The site on this PNPLA domain-containing protein from Acidiphilium poses a problem of mixed chemistry. Its helices and loops present a broad surface of leucine, isoleucine, proline and aromatic side chains, interrupted by charged residues and exposed backbone. A binder has to cover the greasy parts without stranding polar groups away from both water and a partner.

Target sequence: MTKRDIGIALSGSGLLLGAHIGALRAVEQAGFSVAEIAGTSGGAIIAASYAVGMTPDMLERLYLAADFRALLPLRFYLTAGIRLLLTKGLVSPAPFEAWLRQTLGEVTLGQTRFPCTIVASNLTTERSEIWRSGTTPDIPLWQAVMASAAFPLVFPPVRLGGSWLQDGGLFDDIPVDQLNQALRLGVVVGGRPTPLVGSPSLIGLLMRDIETLFLANSAHVVDSLPKEGTALAYVEGVGVPIFDTGISLVLRQKLIAAGFEAANNALSTLTAKPT

The starting design is a 94-residue minibinder that meets the site with two helices: SEKEARLEAIEAQAEEAMLTFEAAIKEAIREVRRAQRRYEAWKNGDTGGDEEPINMPQLKEAKRKAFVKLMYAQHAFHERLEELREALQEVLAS

The two are predicted to dock like this:
Amino acid sequence: MTKRDIGIALSGSGLLLGAHIGALRAVEQAGFSVAEIAGTSGGAIIAASYAVGMTPDMLERLYLAADFRALLPLRFYLTAGIRLLLTKGLVSPAPFEAWLRQTLGEVTLGQTRFPCTIVASNLTTERSEIWRSGTTPDIPLWQAVMASAAFPLVFPPVRLGGSWLQDGGLFDDIPVDQLNQALRLGVVVGGRPTPLVGSPSLIGLLMRDIETLFLANSAHVVDSLPKEGTALAYVEGVGVPIFDTGISLVLRQKLIAAGFEAANNALSTLTAKPT
Amino acid sequence: SEKEARLEAIEAQAEEAMLTFEAAIKEAIREVRRAQRRYEAWKNGDTGGDEEPINMPQLKEAKRKAFVKLMYAQHAFHERLEELREALQEVLAS
Repeated sequence: MTKRDIGIALSGSGLLLGAHIGALRAVEQAGFSVAEIAGTSGGAIIAASYAVGMTPDMLERLYLAADFRALLPLRFYLTAGIRLLLTKGLVSPAPFEAWLRQTLGEVTLGQTRFPCTIVASNLTTERSEIWRSGTTPDIPLWQAVMASAAFPLVFPPVRLGGSWLQDGGLFDDIPVDQLNQALRLGVVVGGRPTPLVGSPSLIGLLMRDIETLFLANSAHVVDSLPKEGTALAYVEGVGVPIFDTGISLVLRQKLIAAGFEAANNALSTLTAKPT
Repeated sequence: SEKEARLEAIEAQAEEAMLTFEAAIKEAIREVRRAQRRYEAWKNGDTGGDEEPINMPQLKEAKRKAFVKLMYAQHAFHERLEELREALQEVLAS
């Protein structure tokens, strides 16, 4: 019996990457063959890692072991005073870059195990930037992911190929329309803005406002997707903030379980293709 | 002192930059939510609202325009903070 090909699109998620990992596990257990994968922002991290050959079990181990405080030193959320912000700067991309290079190596889009698409927002062209295994094969995968995950305020804009780039979630939060498969699964991850505590700093207010915009942006996206052959797994973020760098192992495991359940339910709606 | 007055001015300019960026974010939120309400009116066939309904392509275009303005504001904010960081380093080195 021939396995059925499926395309996978992974939405922006902040640090709630466990949802995507659980979804990929469900896809494999349902017996689908992943023919291509697309990702935006946090979804790009998982899409790229999967496309270089990491299994859902390997992704889970990587996710559970990740030290998000070290990867995203969000000092401006924990400190008061503008002078400290100016002295230390915004979040340095260097720890995240190093982690991506360790995880993905120097693999280019043309060297992934199957077609991979990474989506960012291009300020210079004012449109989505689409990097694909077939059309931009020479771009290092870690660079594409860095640009795709350059969330406003958290990371500075990324300069690449003569353009200024930012997080892909602004223009194309769930890149289902980038898939060329008859069967498609979109994984959409919801979450909460970082809660305001006490007398919040101005930087804290900025961060919460940006988080609010990104979370609000996904509303109605599902209405724009083709209904035939498409299933959506909407994963609620188990009530945690999208940039909670202290997210516990228990909550990370709950995210994986939630992603698995949502994807399993969504996949059950897809019709068997005649042979 | 002269040095302390310069430091305070740099900090005030950083605060101004942050408030300018916050206003841009809030405007983007308002624009996206307005467009979403107009789309909901279209989806539900509601013609009695204050603003003309818009369809899905129009919703996408309205969001794109809002995000373009936000992206330029974010880029300008980062550049301004870097300028002020450099100014701060010069004052501290003097």

All structures and effects on binding described here come from computational prediction, not from experiments. Each candidate is built on, and compared with, the incumbent, the leading design at that point.

## Candidate 1: I10V + L70V

Shortening two binder side chains with I10V + L70V leaves predicted binding about the same. Position 10 only grazes target L86 with either residue. V70 sits more closely against target L213 than the leucine does, and nearby, binder I25 gains contact with L213 while V32 loses it. The packing seems merely redistributed, and neither mutation is kept.

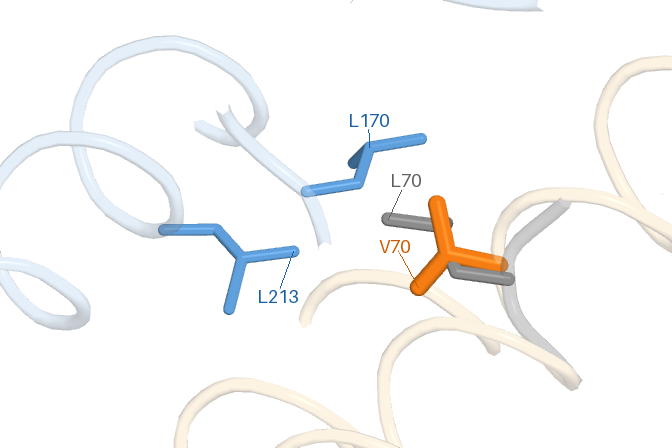
L70V beside target L170 and L213, with the old side chain in gray, the new one in orange and target residues in blue. Here and below, any dashes link polar atoms that lie close in one sampled model; the text follows the consensus of the predictions, so the two can differ.

## Candidate 2: Q74N

With Q74N, in helix 2, the binder is predicted to bind more tightly. Glutamine lies against target P152 and P157 and hydrogen-bonds to Q166. Asparagine gives up P157 but keeps the others, adding hydrogen bonds to the backbone of target L153 and F155. Binder H78 also gains a bond to the L153 backbone. The shorter amide probably sits at a better distance from this loop, and Q74N is carried forward.

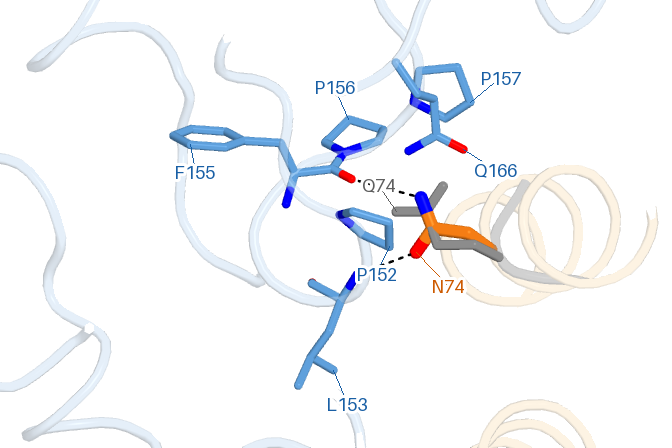
Q74N among target P152, L153, F155, P157 and Q166.

## Candidate 3: R85V

R85V makes no appreciable difference in the prediction. The arginine, late in helix 2, skims target L86 and G89, whereas valine rests directly against L86. That nonpolar contact is apparently too modest to matter, so the incumbent stands.

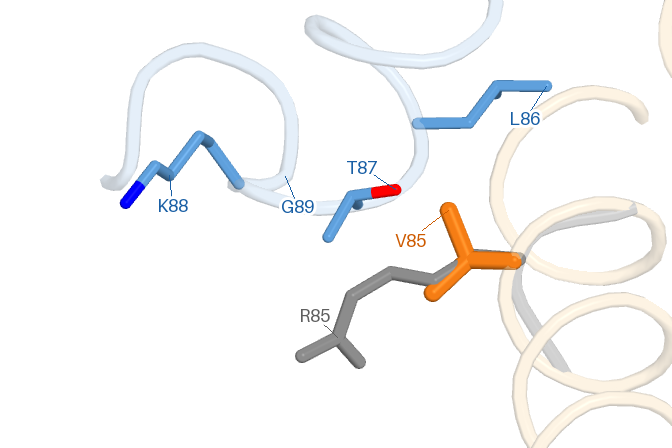
R85V near target L86, T87, K88 and G89.

## Candidate 4: E31R

The charge reversal E31R is expected neither to help nor to hurt. Neither side chain at this helix 1 position holds a lasting contact with the target, which likely explains the indifference. E31 stays.

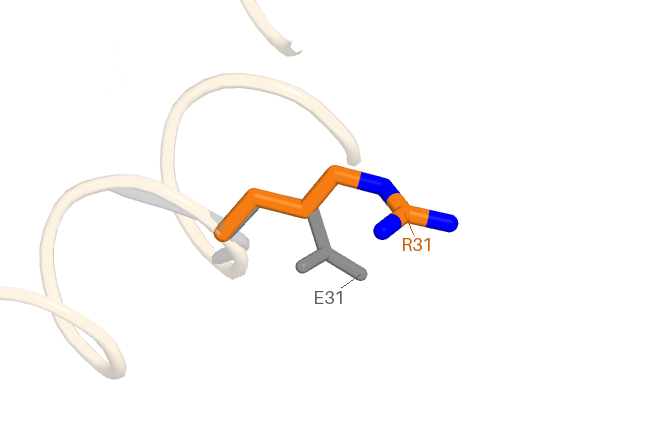
E31R, with no target residue near enough to show.

## Candidate 5: E22R + L70F

E22R + L70F comes out ahead in the prediction. On helix 1, E22 puts a negative charge near target D209; arginine replaces that mismatch with a salt bridge and lies along target L205 as well as L206. On helix 2, L70 hardly reaches target P152, I210 and L213, while phenylalanine meets them fully and adds L170.

Better charge pairing and a better-filled hydrophobic hollow are both plausible causes, but their shares cannot be separated. Both mutations join the incumbent.

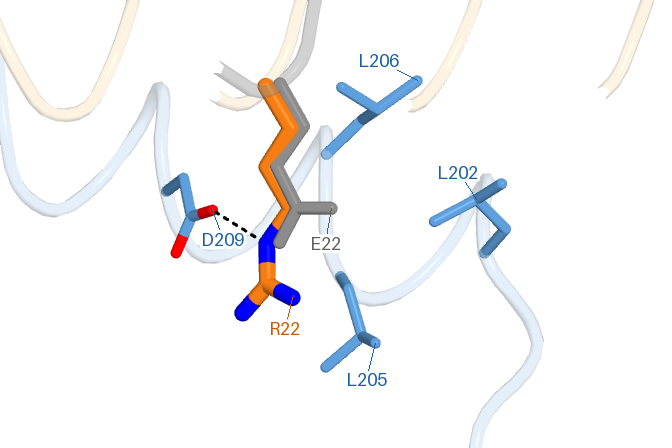
E22R alongside target L202, L205, L206 and D209.

## Candidate 6: H75Y

Predicted binding holds steady with H75Y. Tyrosine on helix 2 touches the same target residues as histidine, L123, P157 and W164, and its hydroxyl finds no hydrogen-bond partner on the target. The histidine is retained.

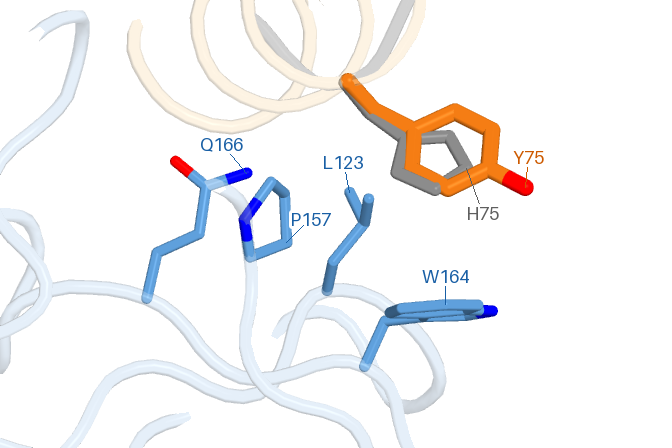
H75Y facing target L123, P157, W164 and Q166.

## Candidate 7: E15D + F67W

E15D + F67W is predicted to impair binding. The shorter D15 loses contact with target I82 and only brushes L202. W67 keeps the phenylalanine's target neighbors, L170, F171, L213 and N217, and adds hydrogen bonds to N217 and the L170 backbone. However, the backbone of binder M71 loses its bond to target Q166.

The bulky indole may unsettle helix 2, or the loss at position 15 may contribute. In either case, new hydrogen bonds do not guarantee a gain, and the pair is dropped.

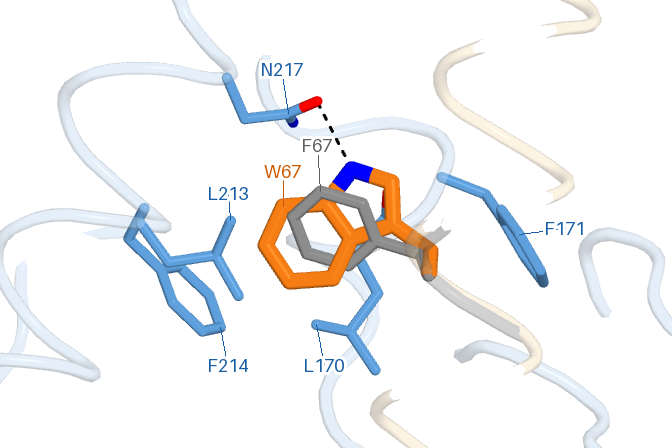
F67W surrounded by target L170, F171, L213, F214 and N217.

## Candidate 8: F70Y + F77L

The binder carrying F70Y + F77L is predicted to bind far more weakly. Y70 still meets target P152, L170 and L213 but loses I210, and L77 scarcely reaches target L153, which F77 covers. Between them on helix 2, N74 loses its hydrogen bond to target Q166.

A hydroxyl in greasy surroundings could be costly, as could thinner coverage of the loop. Neither mutation is tested alone, and both phenylalanines stay.

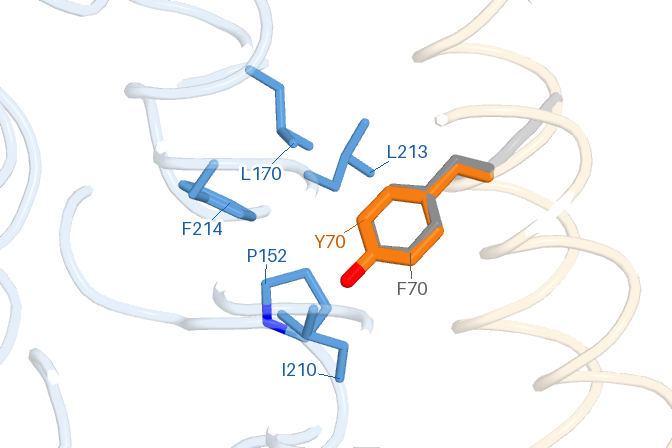
F70Y amid target P152, L170, I210, L213 and F214.

## Candidate 9: N74F

N74F comes out level with the incumbent in the prediction. Phenylalanine cannot make the asparagine's hydrogen bonds to target Q166 and the L153 backbone, but it spreads across P152, L153, P157 and Q166. Added packing may compensate for the lost bonds, suggesting that this position can work through either chemistry. N74 remains.

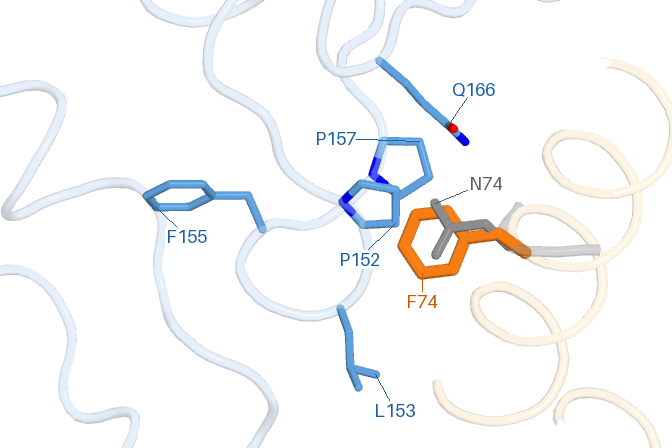
N74F next to target P152, L153, F155, P157 and Q166.

## Candidate 10: L88T

L88T has little predicted effect. Near the end of helix 2, threonine keeps the leucine's contact with target L86 and loses R83, while binder Q89 and L92 pick up target T87. These shifts may offset one another, and the mutation is not adopted.

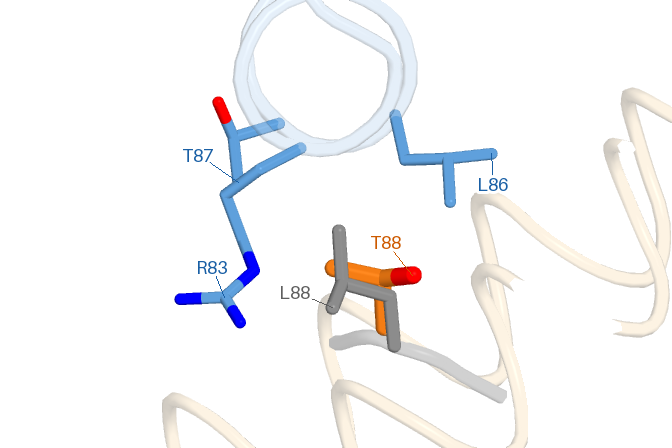
L88T near target R83, L86 and T87.

## Candidate 11: Y72R

With Y72R, the expected binding is essentially unchanged. Both residues lean on target L123 from helix 2, and the tyrosine's hydrogen bond to target E126 becomes a salt bridge. Binder R64 pairs with E126 from the outset, so another positive charge may add little. Y72 is kept.

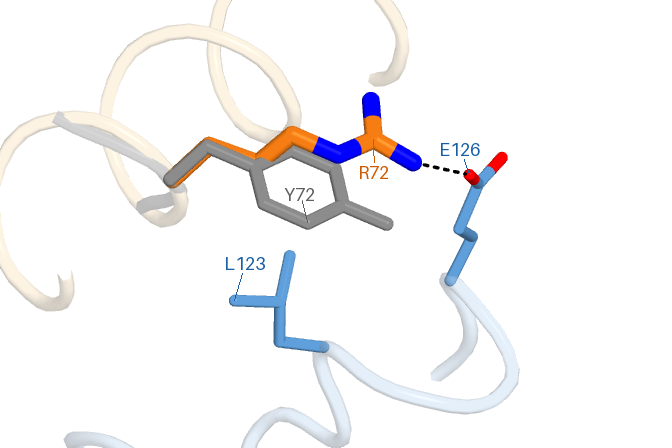
Y72R with target L123 and E126.

## Candidate 12: M18F + I29G

M18F + I29G, both in helix 1, comes out behind in the prediction. F18 keeps the methionine's contacts with target L202, I203 and L206 and also reaches target L85. Glycine gives up most of the contact that I29 makes with target T212 and L213, and binder V32 parts from target A216.

Glycine is the likelier culprit, since it removes packing and tends to destabilize helices, but the pairing leaves that unproven. Neither mutation goes forward.

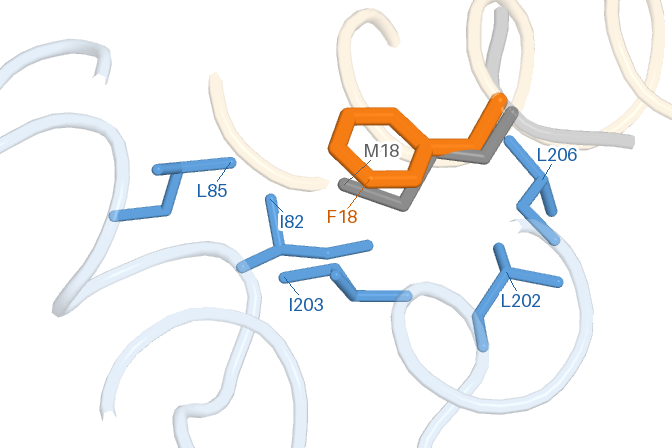
M18F among target I82, L85, L202, I203 and L206.

## Candidate 13: E15I

The prediction is indifferent to E15I. Isoleucine contacts target I82 just as glutamate does, with no changes elsewhere. The charge at this helix 1 position therefore looks dispensable, though the incumbent keeps E15.

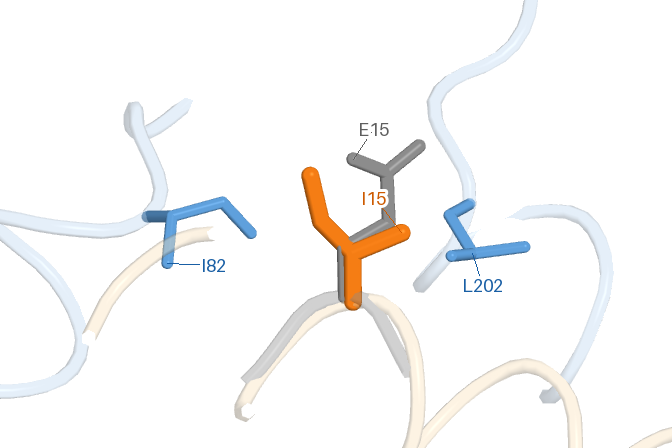
E15I beside target I82 and L202.

## Candidate 14: F67M

F67M is predicted to improve binding. Methionine touches the same target residues as phenylalanine, L170, F171, L213 and N217, so its own contacts do not explain the gain. Farther along, binder V32 gains target N217, and binder M56 and L59 take over contact with target H220 from Q36 and Y39. Q36 also loses its bond to the target A216 backbone.

A slimmer, flexible side chain may let the helices settle better, a reading consistent with the setback for the pair containing tryptophan here. F67M enters the incumbent.

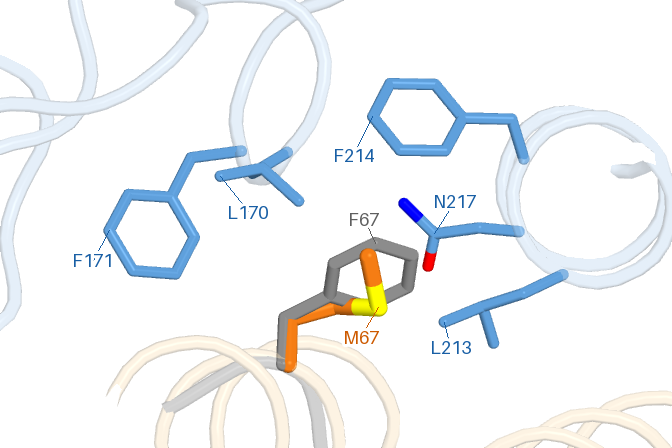
F67M surrounded by target L170, F171, L213, F214 and N217.

## Candidate 15: L88T

On the incumbent that now carries M67, L88T again leaves predicted binding where it is. Threonine holds target L86 but loses T87, while binder R85 gains contact with target L86 and G89, including a hydrogen bond to the L86 backbone. Neighbors seem able to compensate at this edge. L88 stays.

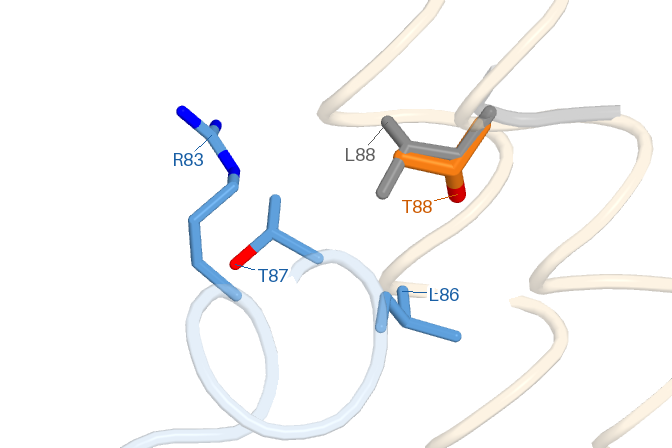
L88T in the M67 design, near target R83, L86 and T87.

## Candidate 16: H75V

H75V is predicted to bind about as well as the incumbent. Valine keeps target P157 and W164 but loses L123. Binder N74, F77 and H78 also lose interactions with target L153, while binder R85 gains target L86. The contacts do not show why these losses cost so little, and the mutation is left out.

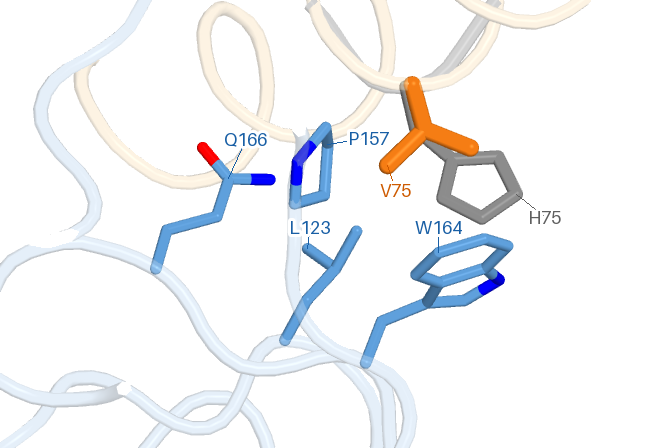
H75V facing target L123, P157, W164 and Q166.

## The resulting design

The best design overall carries E22R + F67M + L70F + Q74N. It is predicted to bind far more tightly than the starting design, and its interface is modelled with confidence.

Final sequence: SEKEARLEAIEAQAEEAMLTFRAAIKEAIREVRRAQRRYEAWKNGDTGGDEEPINMPQLKEAKRKAMVKFMYANHAFHERLEELREALQEVLAS

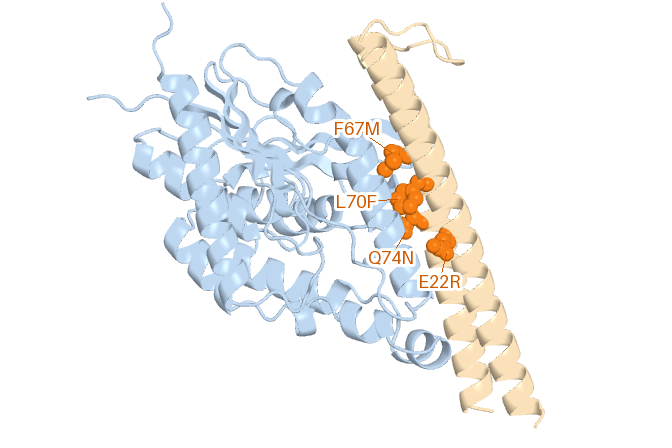
The whole complex, with the target in pale blue, the binder in pale orange and side chains that differ from the start as orange spheres.

## What this target wants from a binder

The predictions favor a closely fitted hydrophobic center on helix 2. That means flexible methionine at binder position 67, against target L170, F171 and L213, and phenylalanine at 70, bridging target P152 and I210, with binder M71 and F77 extending the surface. On helix 1, M18, F21, I25 and I29 line the target's nonpolar stripe from L202 to L213, though none is tested individually.

Around that center, the predictions prefer asparagine to glutamine at binder position 74, where it bonds to the target loop's backbone, and phenylalanine does about as well. They also favor arginine at 22, opposite target D209, although its benefit is seen only together with F70. Further modelled salt bridges link binder E4 and E11 to target R83, K43 to target D223, and R64 to target E126.

Binder positions 31, 72, 75, 85 and 88 accept the mutations tried without predicted gain, as does 15 with isoleucine. The changes to avoid are known only as pairs: tryptophan at 67 with aspartate at 15, glycine at 29 with phenylalanine at 18, and, most strongly disfavored in the predictions, tyrosine at 70 with leucine at 77.